# A minibinder against an actinomycete aromatase/cyclase

The target was a bifunctional aromatase (cyclase/dehydratase) from Actinomycetes, or possibly one domain of it.

Target sequence: MTETVVPGTIGELRARVEQFYAAQMRLLDSGEAEAWADTFTEDAVFSANGRSEPTRGRTAIAAAARLTSAELGAAGRIRRHWIGMSAVEPAGDGTVRVASYALIIETEVGGSPKVLMSTTCDDVLVDDGGLRVRHRVVARDDIAS

Starting binder: RRLGGDVTEEDVANFLFAYNEVMSDPTYDAETVRIFERMYRYYQRGDYRRMKREHRDAIDLGY

The site had two main parts. A target helix carrying Arg66, Leu67, Ala70 and Glu71 met all three binder helices and the loop after the first. Nearby, the binder's tail laid Leu61 and Tyr63 into a largely hydrophobic pocket lined by target Met25, Phe46, His81 and Val138. All structures and outcomes here were computed, so they describe predicted interface quality that no experiment has checked.

## Along the target helix

The first variant was p.Glu21Trp/p.Phe36Trp. Binder Glu21, on the first helix, had only grazed target Leu67, while Phe36, on the second, rested against it. The variant ranked lower than the start and could not be placed reliably on the target. Two indoles may have crowded Leu67, though their effects could not be separated.

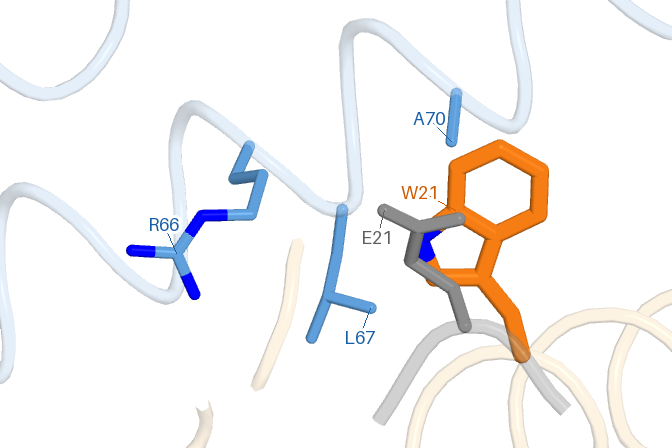
Binder p.Glu21Trp near target Arg66, Leu67 and Ala70, with the old side chain gray, the new one orange and the target residues blue. Dashes in these pictures mark polar contacts in a single prediction; some don't hold up in repeat predictions, and the text doesn't count them.

In p.Glu10Asp/p.Asp25Thr, both original residues had formed salt bridges: binder Glu10, on the first helix, with target Arg77, and Asp25, in the following loop, with target Arg66. Predicted affinity fell sharply, and no dependable binding mode emerged. Aspartate has less reach than glutamate and threonine has no charge, so both bridges may have suffered.

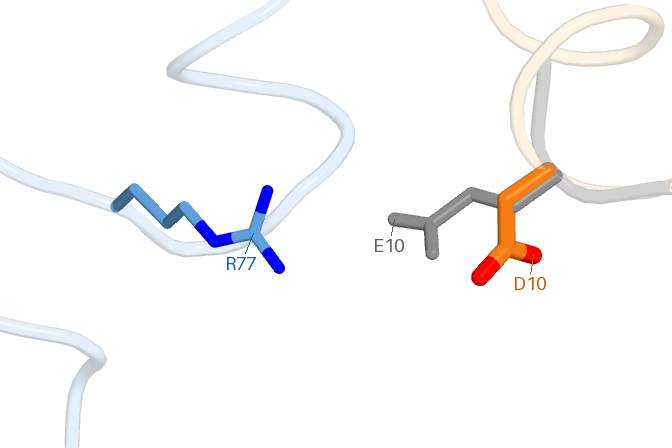
Binder p.Glu10Asp and target Arg77, with the variant superposed on the earlier pose.

Next came p.Tyr28Gln/p.Ile59Asn. The binder's loop residue Tyr28 had lain against target Ala63, Arg66 and Leu67, hydrogen bonding to the arginine. Ile59, on the binder's third helix, had touched target Leu67 and made a backbone hydrogen bond to Thr68. The pair ranked lower. Its placement was uncertain, plausibly because polar amides cover a leucine poorly.

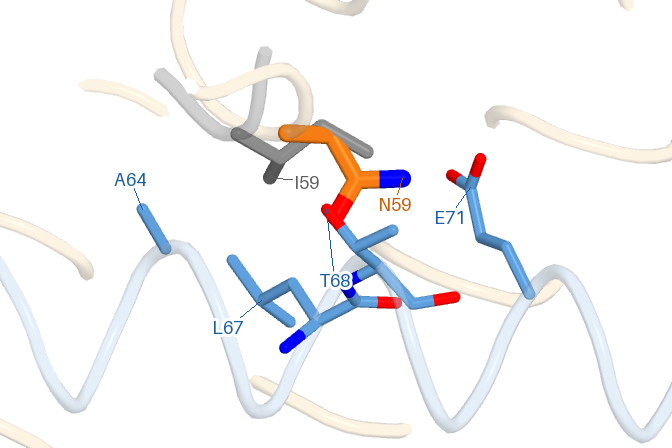
Binder p.Ile59Asn among target Ala64, Leu67, Thr68 and Glu71.

The single edit p.Glu21Met replaced the binder glutamate at the edge of target Leu67. Predicted affinity held about level, and the edit was not kept. Methionine did settle against target Leu67 and Ala70, but perhaps buried too little surface to matter.

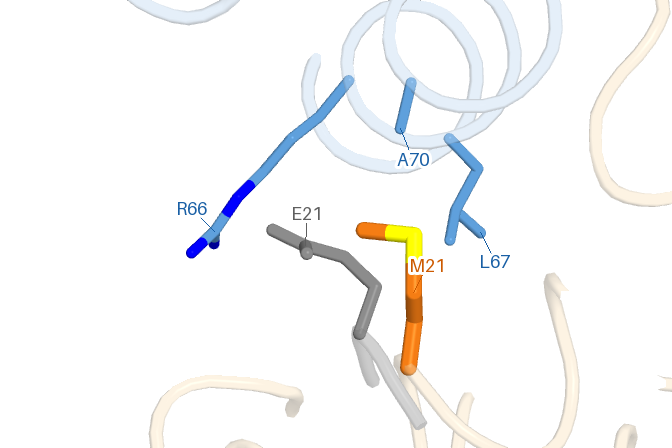
Binder p.Glu21Met beside target Arg66, Leu67 and Ala70.

## The binder's third helix, tail and central loop

The variant p.Arg56Met/p.Leu61Asn altered binder Arg56, a third-helix residue paired with target Glu71, and Leu61, which had nestled against target Phe46, Thr55 and Ala64. It ranked about the same and was set aside. The binder shifted, with Met56 brushing target Arg77 and Asn61 hydrogen bonding to target Arg140. Binder Glu10 lost its salt bridge and Phe17 some of its packing, but new contacts, including a bridge from binder Asp29 to target Arg51, may have compensated.

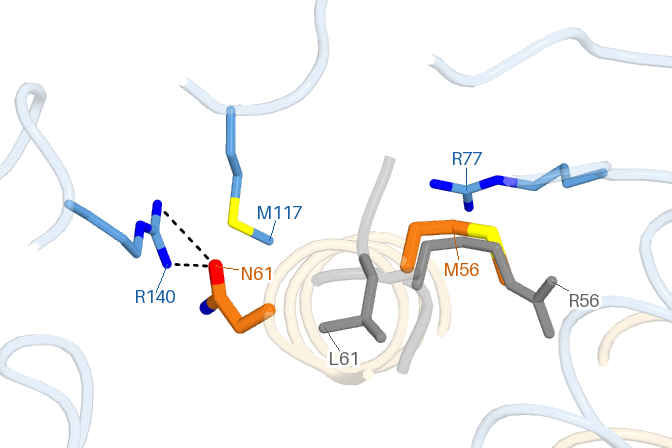
Binder p.Arg56Met/p.Leu61Asn with target Arg77, Met117 and Arg140, the old binder superposed on the new pose.

With p.Leu61Trp, the same leucine over target Phe46 became an indole. There was no real change in predicted affinity, so the start remained the best design so far. Tryptophan kept the leucine's partners and added target Arg51, and binder Asp60 paired with target Arg79. However, binder Ile59 left target Leu67 and Tyr63 lost its hydrogen bond to target Arg136, so gains and losses probably cancelled.

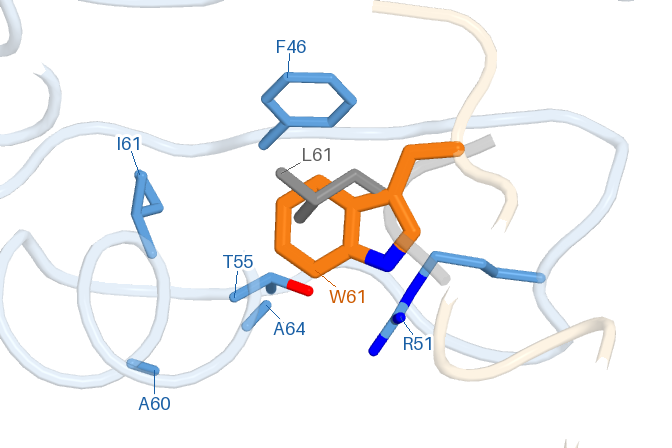
Binder p.Leu61Trp with target Phe46, Arg51, Thr55 and Ala64.

The edits p.Tyr28Glu/p.Ile59Leu replaced the binder tyrosine and isoleucine that both touched target Leu67. This variant ranked lower and gave no trustworthy pose. Trading a ring for a carboxylate was the more drastic change, but leucine's different branching could also have contributed.

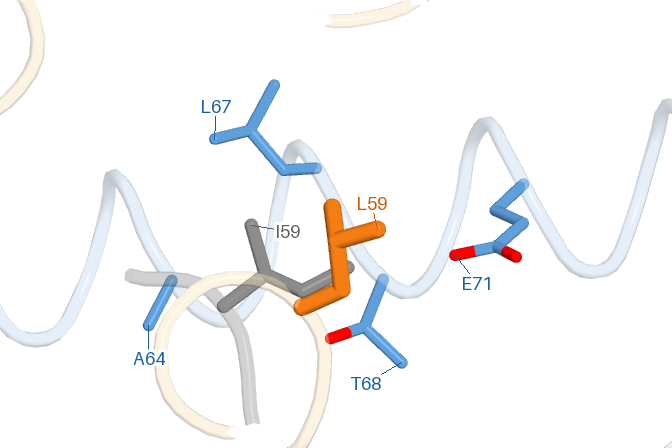
Binder p.Ile59Leu near target Ala64, Leu67, Thr68 and Glu71.

In the binder's central loop, p.Asp29Asn neutralized a residue in glancing contact with target Thr59. The ranking hardly moved, and aspartate stayed. Asparagine found no consistent partner, suggesting that little depended on this charge.

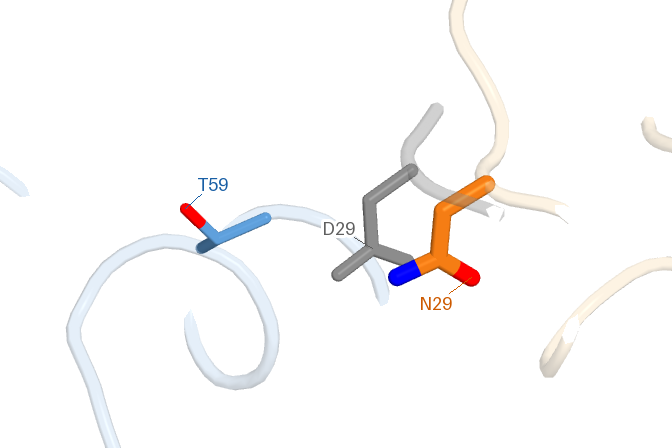
Binder p.Asp29Asn beside target Thr59.

## The pocket and its surroundings

At the binder's C terminus, p.Tyr63Phe removed a hydroxyl. Tyrosine had sat among target Met25, Phe46, His81, Ile104, Arg136 and Val138, hydrogen bonding to Arg136. Predicted affinity rose, making this the best design so far. Phenylalanine exchanged target Ile104 and Arg136 for Leu28 and Ala102, and gained a backbone hydrogen bond to His81. Without a hydroxyl to satisfy, the ring probably seated better in the nonpolar pocket.

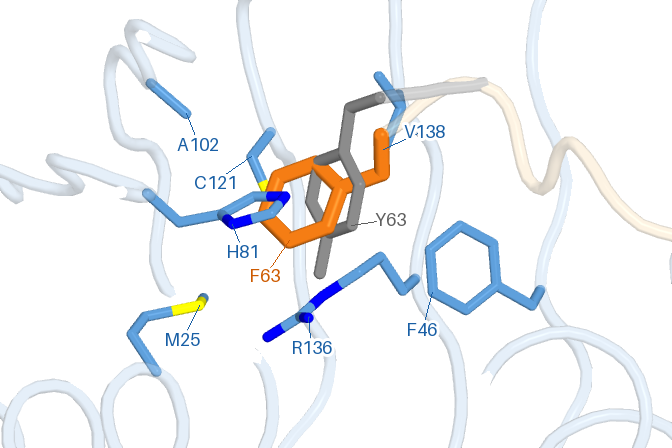
Binder p.Tyr63Phe among target Met25, Phe46, His81, Ala102, Arg136 and Val138.

On that Phe63 background came p.Phe36Ile/p.Asp57Ala. Binder Phe36 had leaned on target Leu67, and Asp57, on the third helix, had made a backbone hydrogen bond to target Arg51. The result ranked lower, with its binding mode unresolved. A backbone bond need not depend on the side chain, which cast suspicion on the lost ring without clearing the alanine.

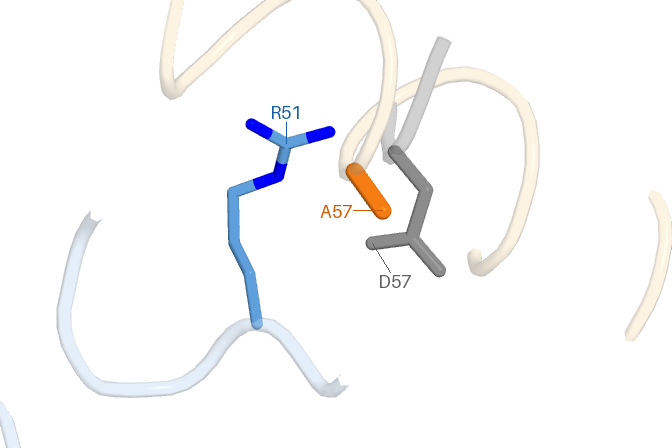
Binder p.Asp57Ala and target Arg51, with the variant overlaid on the earlier pose.

The variant p.Asn14Ser/p.Leu61Phe changed binder Asn14, on the first helix and just within reach of target Glu71, and Leu61, by then against target Trp36, Phe46, Thr55 and Ala64. Predicted affinity fell. Ser14 hydrogen bonded to target Glu71, while Phe61 met target Phe46, Ala48, Arg51 and Ala64. The binder also moved, lifting its Phe17 off target Ala70, Glu71 and Ala74, which may have outweighed the new contacts.

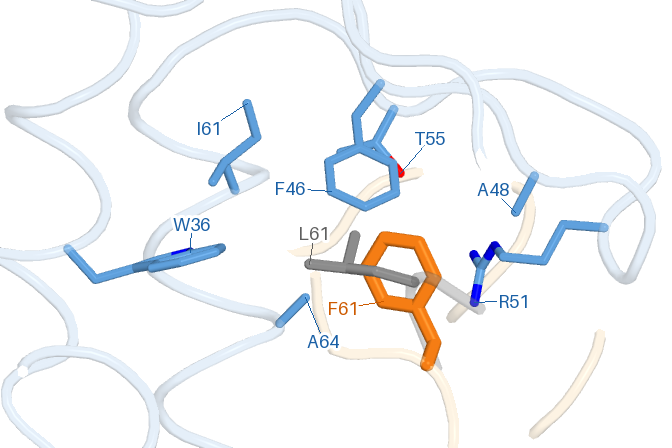
Binder p.Leu61Phe with target Trp36, Phe46, Ala48, Arg51, Thr55 and Ala64.

Alone, p.Phe36Ser took away the binder's second-helix ring next to target Leu67. It ranked lower, and no convincing complex was predicted. Phenylalanine probably helped cover the leucine and may also have braced the binder's helices, a reading consistent with the earlier tryptophan and isoleucine variants.

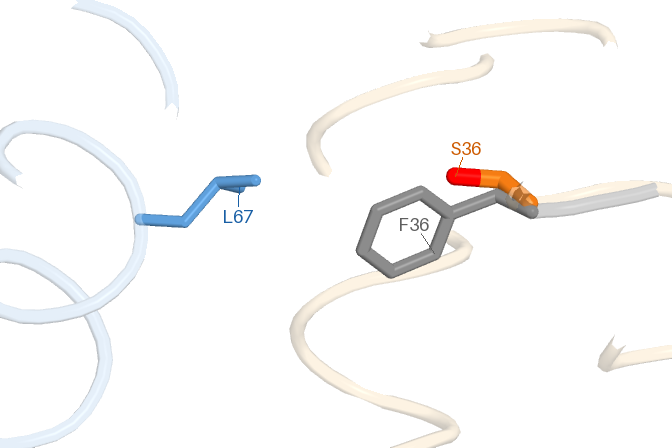
Binder p.Phe36Ser and target Leu67, with the variant superposed on the earlier pose.

In p.Glu10Arg/p.Leu61Val, the binder glutamate paired with target Arg77 reversed its charge, and the leucine against target Trp36 and Phe46 was shortened. Predicted affinity fell, and the pose was too uncertain to read. Repulsion between the arginines was a plausible cause, as was valine's shorter reach.

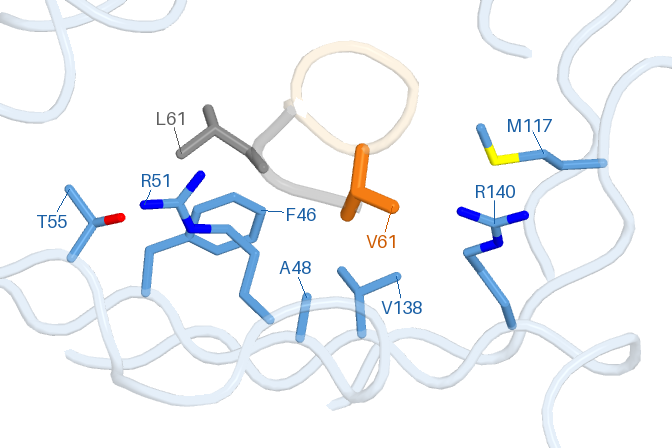
Binder p.Leu61Val near target Phe46, Ala48, Arg51, Thr55 and Arg140.

## The helix face and the pocket floor

The edit p.Tyr28Phe removed the hydroxyl from the binder's loop tyrosine. In the best design so far, that residue lay on target Ala63, Arg66 and Leu67 without the hydrogen bond seen at the start. The variant ranked far higher and was carried forward. Phenylalanine touched the same residues, so the contacts did not explain the size of the gain. It may have avoided the cost of partly burying an unpaired hydroxyl.

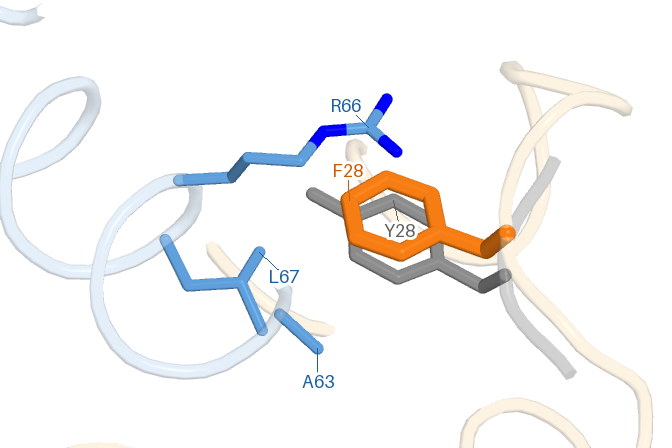
Binder p.Tyr28Phe against target Ala63, Arg66 and Leu67.

Then came p.Gly4Asp/p.Asn14Ser. Binder Gly4, in the N-terminal loop, had no regular target partner, and Asn14 only skimmed target Glu71. Predicted affinity rose, and both edits joined the best design so far. Asp4 made no lasting contact, Ser14 hydrogen bonded to target Glu71, and binder Asp57 gained a hydrogen bond to target Ser52. Serine offered the more visible explanation, but it had made the same bond in the lower-ranked Phe61 variant, and Asp4 could have acted through charge or conformation. Neither edit was isolated.

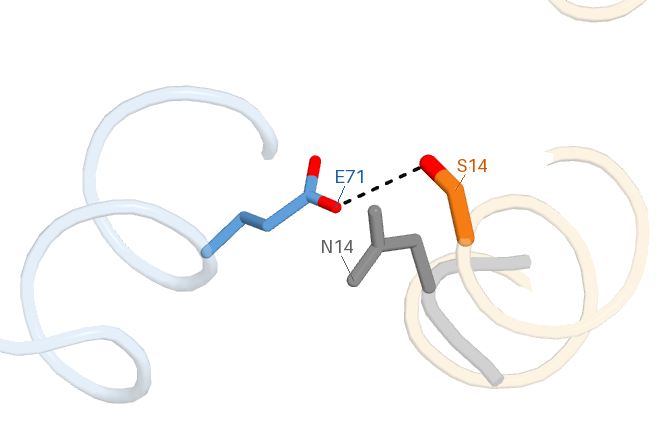
Binder p.Asn14Ser beside target Glu71.

With p.Phe63Thr, a small polar residue replaced the binder ring enclosed by target Met25, Leu28, Phe46, His81, Arg136 and Val138. This ranked far lower. Threonine reached only Val138, and binder Leu61 lost touch with target Trp36. The pocket apparently needed a ring's bulk to fill it.

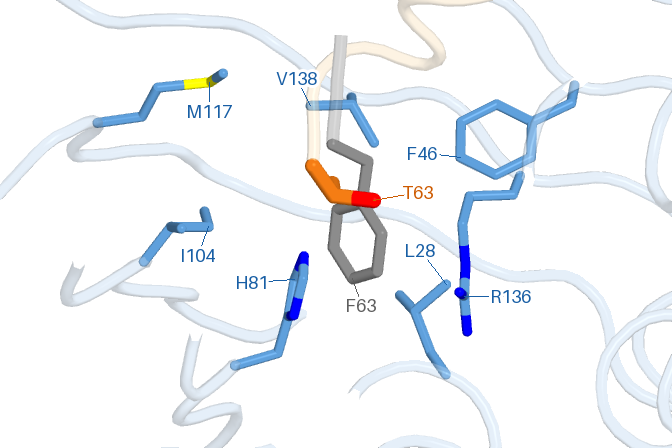
Binder p.Phe63Thr among target Leu28, Phe46, His81, Arg136 and Val138.

The variant p.Ala18Trp/p.Thr27Glu changed binder Ala18, on the first helix at the fringe of target Leu67, and Thr27, a loop residue hydrogen bonded to target Arg66. Predicted affinity fell steeply. Trp18 lay on target Ala70 and Glu71, hydrogen bonding to the latter, and Glu27 made a backbone hydrogen bond to target Arg66. Binder Phe17 lost its hold on target Ala70, Glu71 and Ala74. The indole may have displaced its neighbor, though the loop edit could have shared the blame.

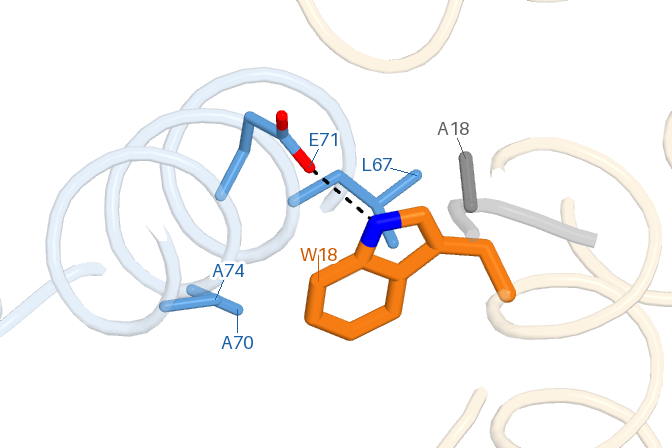
Binder p.Ala18Trp with target Leu67, Ala70, Glu71 and Ala74.

## The whole interface

The best design overall carried p.Gly4Asp/p.Asn14Ser/p.Tyr28Phe/p.Tyr63Phe. It ranked far higher than the start, and its interface was predicted with confidence.

Final binder: RRLDGDVTEEDVASFLFAYNEVMSDPTFDAETVRIFERMYRYYQRGDYRRMKREHRDAIDLGF

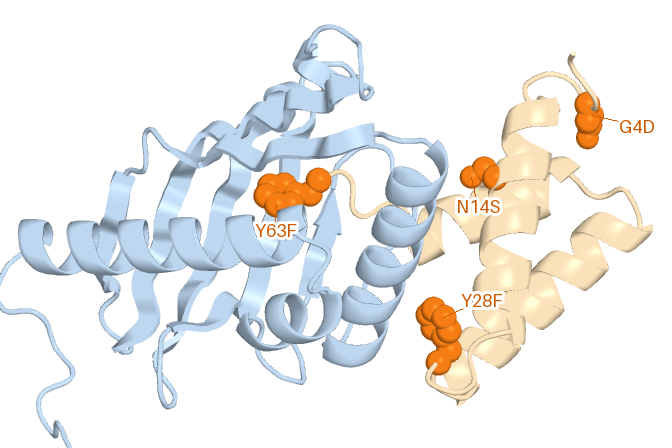
The final complex, with the target pale blue, the binder pale orange and side chains that differ from the start as orange spheres.

The predictions favored two hydrophobic anchors. In the pocket, binder position 63 did best with phenylalanine, ahead of tyrosine and far ahead of threonine. Around target Leu67, they favored phenylalanine at binder positions 28 and 36, alongside Val22 and Ile59. Leucine served at binder position 61, where no variant with a replacement ranked higher.

Around these anchors, the favored design kept binder Phe17 on the target helix, Asp25 and Thr27 facing target Arg66, and Ser14 facing target Glu71. It also retained binder Glu10, although none of these positions was tested alone. The predictions argued against small or polar replacements for the anchoring rings and, more tentatively, against bulk next to binder Phe17. Added contacts often brought no gain in predicted affinity, whereas removing a hydroxyl from a ring already in a nonpolar site helped at both positions tried.